Biochemist: How does the starting nanobody sit on its target, a DUF3047 domain-containing protein from unclassified Elusimicrobiota?

Target: MFLLMGAMSGLLFFPPAKASAQNMTLLPSAPVLEPGGLPKGWEPLTFRKIKRHTVYEWSGQDRAVHAVSSASASGLIYRLDRDVATAPVLRWRWRVSHTIAKGNEKSKAGDDYAARVYVTFKYDPAKAGGGTRFKYGLVKKLYGEYPPHSGINYIWANRLPKGESTPNAYTDRLKMVAVRSGDAEAGRWVAEERNILEDYRKLYNEEPPPLAGIAIMTDTDNTGSQAEAWYADIELRATP

Starting nanobody: EVQLVESGGGLVQAGGSLRLSCVASGIDPDDFIMAWYRQPPGNERDWVATINNDGTSYADSVKGRFTVSRDNAKNTLYLQMNSLEPEDTATYYCWDALNRIWGQGTLVTVSS

Predicted structure:
Amino acid sequence: MFLLMGAMSGLLFFPPAKASAQNMTLLPSAPVLEPGGLPKGWEPLTFRKIKRHTVYEWSGQDRAVHAVSSASASGLIYRLDRDVATAPVLRWRWRVSHTIAKGNEKSKAGDDYAARVYVTFKYDPAKAGGGTRFKYGLVKKLYGEYPPHSGINYIWANRLPKGESTPNAYTDRLKMVAVRSGDAEAGRWVAEERNILEDYRKLYNEEPPPLAGIAIMTDTDNTGSQAEAWYADIELRATP
Amino acid sequence: EVQLVESGGGLVQAGGSLRLSCVASGIDPDDFIMAWYRQPPGNERDWVATINNDGTSYADSVKGRFTVSRDNAKNTLYLQMNSLEPEDTATYYCWDALNRIWGQGTLVTVSS
């Protein structure tokens, strides 16, 4: 009995660990590139009233997306629909040319960043109050999809000290978190690691809705500045 | 209409120098971001250097050896390449990032 159970377990081979089912690589070091040169799974994220878009280009040796912004704003988004707790640890590497001298995290006119990673959470109309449901329903009718419920921007800040957070200048449903700040590390590759489940709980005092997407964004449209950024090795992990 | 024409490529021995040119018609000298990319044989394109209104930036692999510059009077972007290594062998492309336009490329071969 005892020996037979051990042999039966060994003969059936346990399936491989579910690292691929929990962990997810969104931007690998050697991605499949789509026609047009962008990594598979990433698509443009544009804003209706912003005509000048940031340019995103793959750089093979850097193993990175090169973002180039001049009085422009747009991102790339990897769309998701998954429970945050499945793989709550977001990791990435990035580099910036410099921060935005006219940038200011607390003003609309200064709402520009050389680099940010934008985490979006899914809106569910079944869980919304009537006013929100009406407003979001109108947006869906006009634009074909709901806006996100909420978001976290992990920013390379211009002025906000590293480790601090603030509501976005346009909405309190978006929190800005300075994971880097200023020019001291500009021009160098740095790695970031955030537990987005824990960060959401701290920032919103709520449980997060499911993840709706991860975006990268380099924008200079409010200040009319120029900046470059490089984004690499974006992944979600169950553990650090 | 923006047009980019690279020149100055060729065969050079390791340790040597070359200067690449990119004649760029139609570029706004007050609002530009231009870059050099390179594509080694059988590989993807790699960012090399950027020049814009605020300054220049370089990939780690070329920093200290390559210099990007621009002559606005001639509408020409330059890449001065010093201390060339066999790993610098590639087709070099001029890129106008804002207009999303590439030149046709110029081949640089560095022999050991």

Structural biologist: With each chain numbered sequentially, the binder's CDR2 meets target Q226 and E228, CDR1 reaches target R52, V68 and S70, and CDR3 covers target V55 and V68. The framework lies along target E57 to Q61. These structures and all the binding effects, however plausible, are computed rather than measured.

Biochemist: Is it correct that the binder mutant with G to Y at position 55 outperforms the start?

Structural biologist: No, it is predicted to underperform badly. The glycine has no steady contact and the mutant finds no reliable pose, so the contacts leave this unexplained.

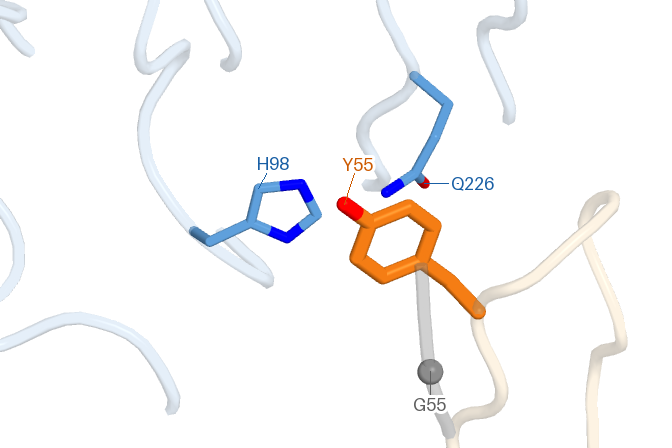
G to Y at position 55 near target H98 and Q226, with the old residue gray, the new orange and the target blue. These views use one predicted model apiece and draw its polar contacts as dashes; only those that persist from model to model count as bonds in the text.

Biochemist: Briefly: S to A at position 57 and binding?

Structural biologist: Greatly impairs it in the prediction, leaving no settled pose. Alanine lacks the hydroxyl that hydrogen-bonds to target E228, which suggests that bond matters.

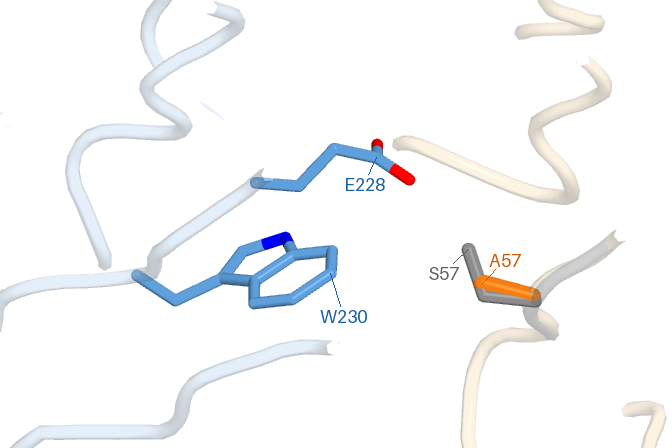
S to A at position 57, overlaid near target E228 and W230.

Biochemist: What's D to H at position 54 likely to do?

Structural biologist: Likely diminish predicted binding sharply. Aspartate only grazes target H98 and Q226, so no obvious lost contact explains why the mutant cannot be placed confidently.

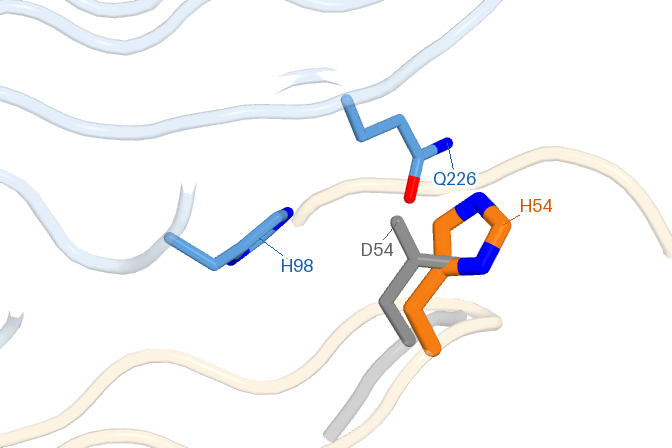
D to H at position 54, near target H98 and Q226.

Biochemist: Is T to I at position 50, with N to D at 53, expected to increase affinity?

Structural biologist: No, a large decrease is expected, with no dependable pose. Isoleucine cannot keep threonine's hydrogen bond to target E228, and aspartate puts a charge where asparagine bonds to target Q226. Either could be responsible.

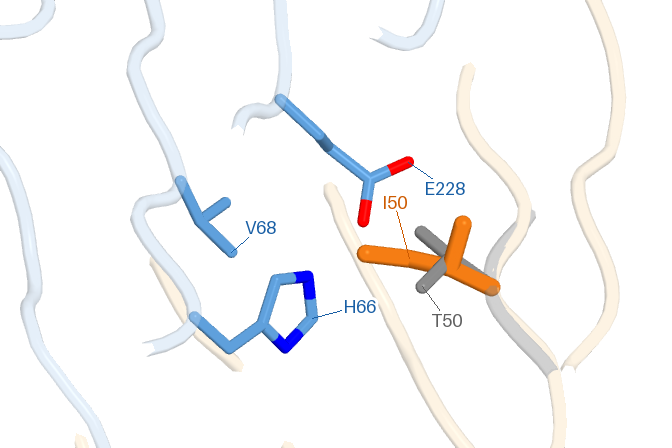
T to I at position 50, overlaid near target H66, V68 and E228.

Biochemist: Predict the consequence of I to K at position 33.

Structural biologist: Probably much weaker engagement, with an uncertain pose. Isoleucine rests against target V68 and S70, where burying lysine's charge may be costly.

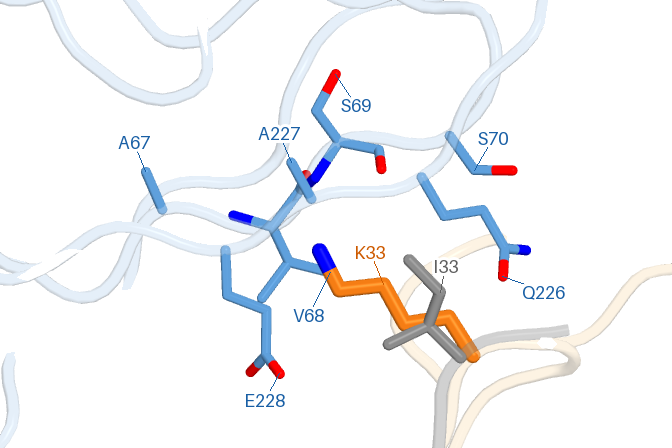
I to K at position 33, overlaid near target V68, S70 and E228.

Biochemist: Does D to S at position 31 outperform the running best?

Structural biologist: No, it is predicted to fall far short, without a clear pose. Aspartate forms a salt bridge with target R52 and a hydrogen bond to target S70. Serine probably suffers for lacking the charge.

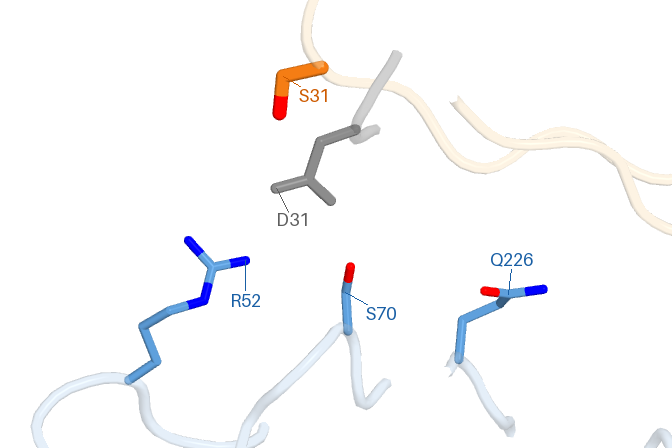
D to S at position 31, near target R52, S70 and Q226.

Biochemist: Briefly: S to R at position 57, with Y to K at 58?

Structural biologist: Severely impairs modelled binding, and no convincing pose emerges. Serine bonds to target E228, and tyrosine's backbone to target R95. Arginine may crowd the first site, or lysine may be repelled at the second.

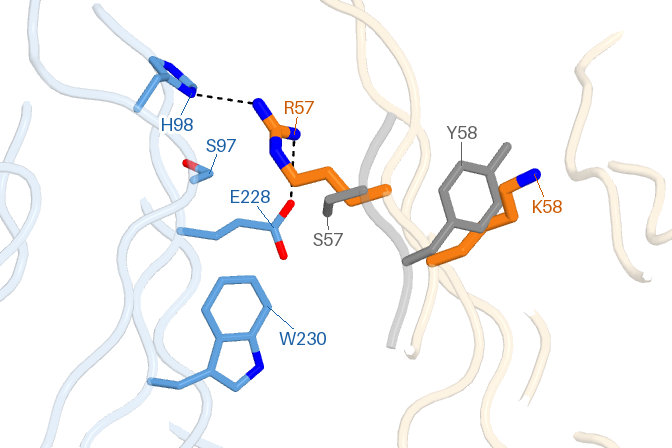
S to R at position 57 and Y to K at 58, near target S97, H98, E228 and W230.

Biochemist: What's N to Q at position 52 likely to do?

Structural biologist: Likely diminish predicted binding greatly, leaving no trustworthy pose. Asparagine lies against target Q226. Glutamine keeps the amide, so its extra length may spoil the fit.

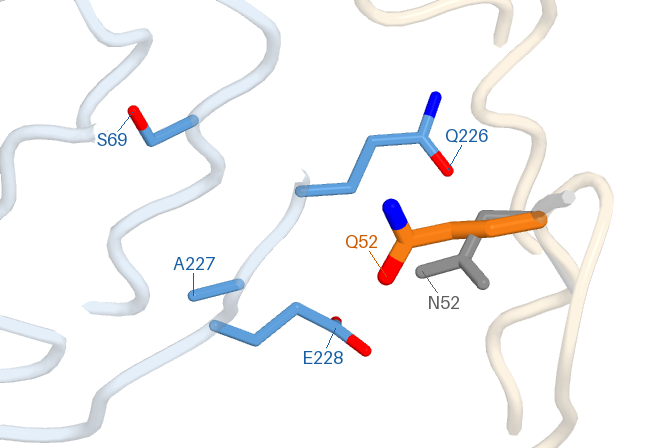
N to Q at position 52, overlaid near target S69, Q226, A227 and E228.

Biochemist: Is S to K at position 57 expected to increase affinity?

Structural biologist: No, a large decrease is expected. Lysine could in principle pair with target E228, serine's partner, yet the pose is unresolved. Alongside the other mutants at this position, this suggests the site needs serine's small hydrogen-bonding side chain.

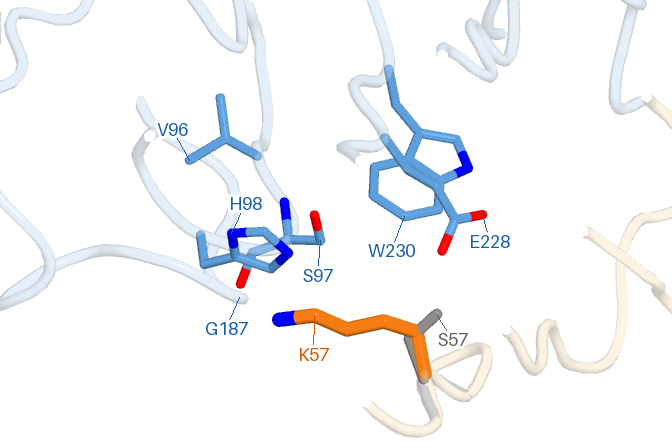
S to K at position 57, overlaid near target S97, H98, E228 and W230.

Biochemist: Predict the consequence of D to N at position 31, with I to Q at 33.

Structural biologist: Probably far weaker engagement, with no firm pose. Asparagine gives up the charge that pairs with target R52, and glutamine puts a polar group where isoleucine meets target V68. Their effects cannot be separated.

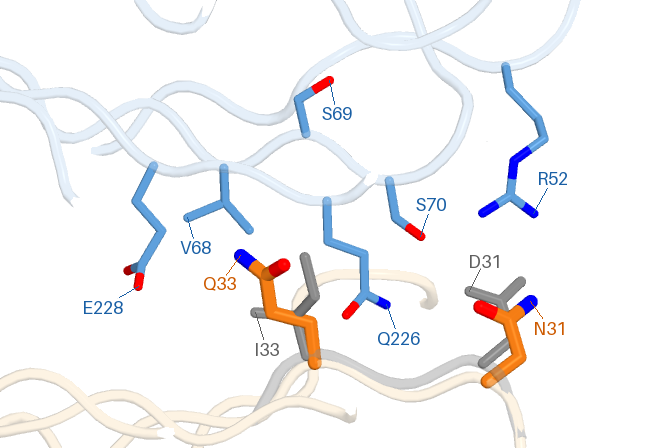
D to N at position 31 and I to Q at 33, overlaid near target R52, V68 and S70.

Biochemist: Does T to R at position 50, with A to R at 97, outperform the running best?

Structural biologist: No, it is predicted to do far worse and cannot be placed reliably. Threonine bonds to target E228 and alanine touches target V68. Either spot may be too tight for arginine.

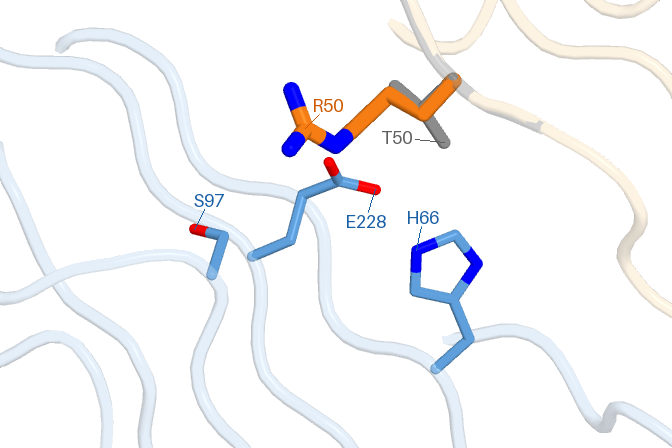
T to R at position 50, overlaid near target H66, S97 and E228.

Biochemist: Briefly: D to E at position 54?

Structural biologist: Improves predicted binding, and this mutant replaces the start as the running best. Where aspartate only brushes the target, glutamate rests against target Q226 and hydrogen-bonds to its backbone, probably through its longer reach.

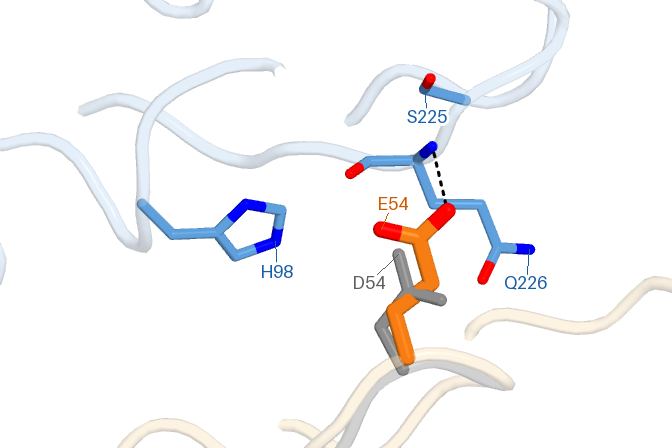
D to E at position 54, near target H98, S225 and Q226.

Biochemist: What's D to G at position 31, with F to W at 32, likely to do?

Structural biologist: Likely diminish modelled binding steeply. The salt bridge to target R52 disappears, as does position 32's backbone bond to target Q226. Binder N53 and S57 also lose hydrogen bonds to target Q226 and E228, suggesting the disturbance spreads to CDR2.

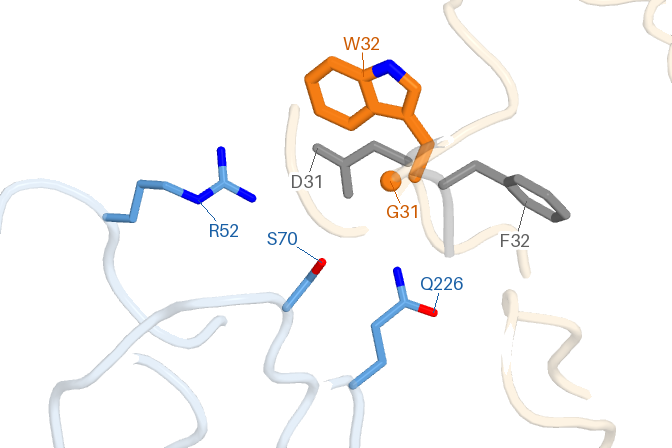
D to G at position 31 and F to W at 32, near target R52, S70 and Q226.

Biochemist: Is I to F at position 33, with G to Y at 55, expected to increase affinity?

Structural biologist: Yes, an increase is expected, and both join E54 in the running best. Phenylalanine keeps contact with target V68 and adds S69, Q226 and E228. Tyrosine lies against target S97, H98 and Q226 to E228, hydrogen-bonding to both the backbone and side chain of the last. Binder D31 loses its bond to target S70. Since this tyrosine fares badly alone, it may depend on binder F33, E54 or both.

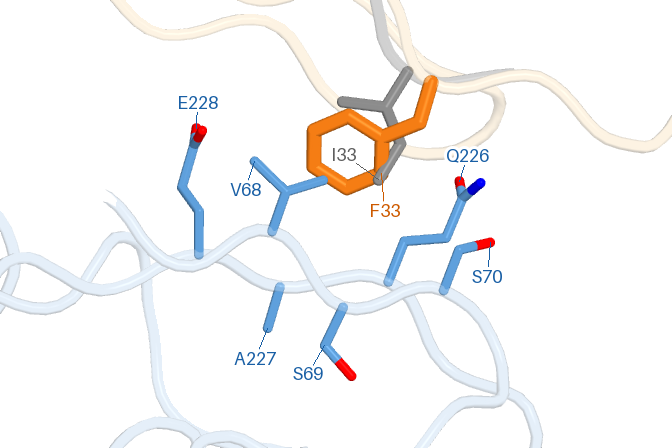
I to F at position 33, near target V68, S69, Q226 and E228.

Biochemist: Predict the consequence of F to T at position 33, with S to H at 57.

Structural biologist: Probably much weaker engagement, in a different pose. Threonine bonds to the backbone of target H53, while histidine sits by target V68, S70, Q226 and A227. Losing the aromatic packing, serine's bond to target E228, or both may let the binder shift.

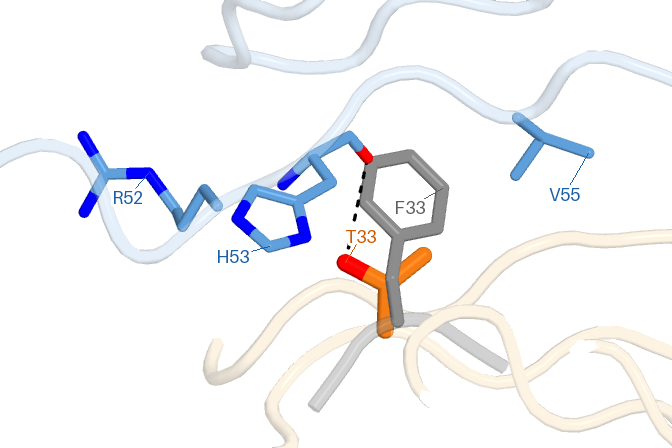
F to T at position 33, overlaid near target R52, H53 and V55.

Biochemist: Does Y to Q at position 55, with A to P at 97, outperform the running best?

Structural biologist: No, it is predicted to trail far behind, without a credible pose. Glutamine probably cannot match tyrosine's broad contact, and proline may distort CDR3 where alanine meets target V68. Neither mutation is isolated here.

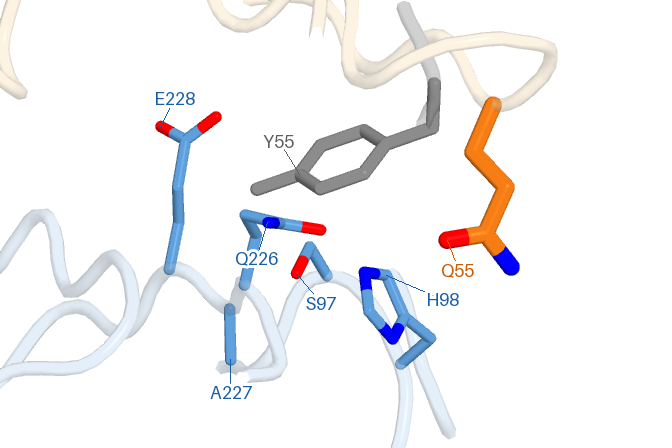
Y to Q at position 55, near target S97, H98, Q226 and E228.

Biochemist: Which design is best overall?

Structural biologist: The one carrying F33, E54 and Y55. It is predicted to bind far better than the start, with moderate confidence in its interface.

Final nanobody: EVQLVESGGGLVQAGGSLRLSCVASGIDPDDFFMAWYRQPPGNERDWVATINNEYTSYADSVKGRFTVSRDNAKNTLYLQMNSLEPEDTATYYCWDALNRIWGQGTLVTVSS

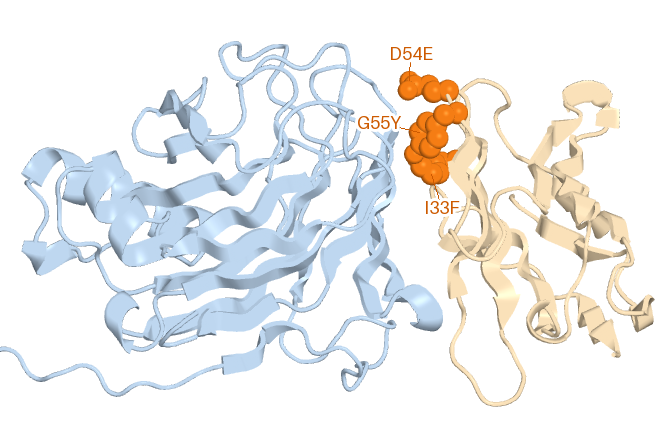
The final complex, with the target pale blue, the binder pale orange and the changed side chains as orange spheres.

Biochemist: What does this target want from a binder?

Structural biologist: The predictions favor an acidic residue at binder position 31 for target R52, and small hydroxyl side chains at 50 and 57 for target E228. Around target Q226, they favor keeping the binder's asparagines at 52 and 53, with glutamate at 54 and the aromatic pair at 33 and 55. The framework and CDR3 supply further contact, largely unexplored. The predictions disfavor removing the charge at 31, putting polar residues at 33, lengthening 52, or crowding 50 and 57.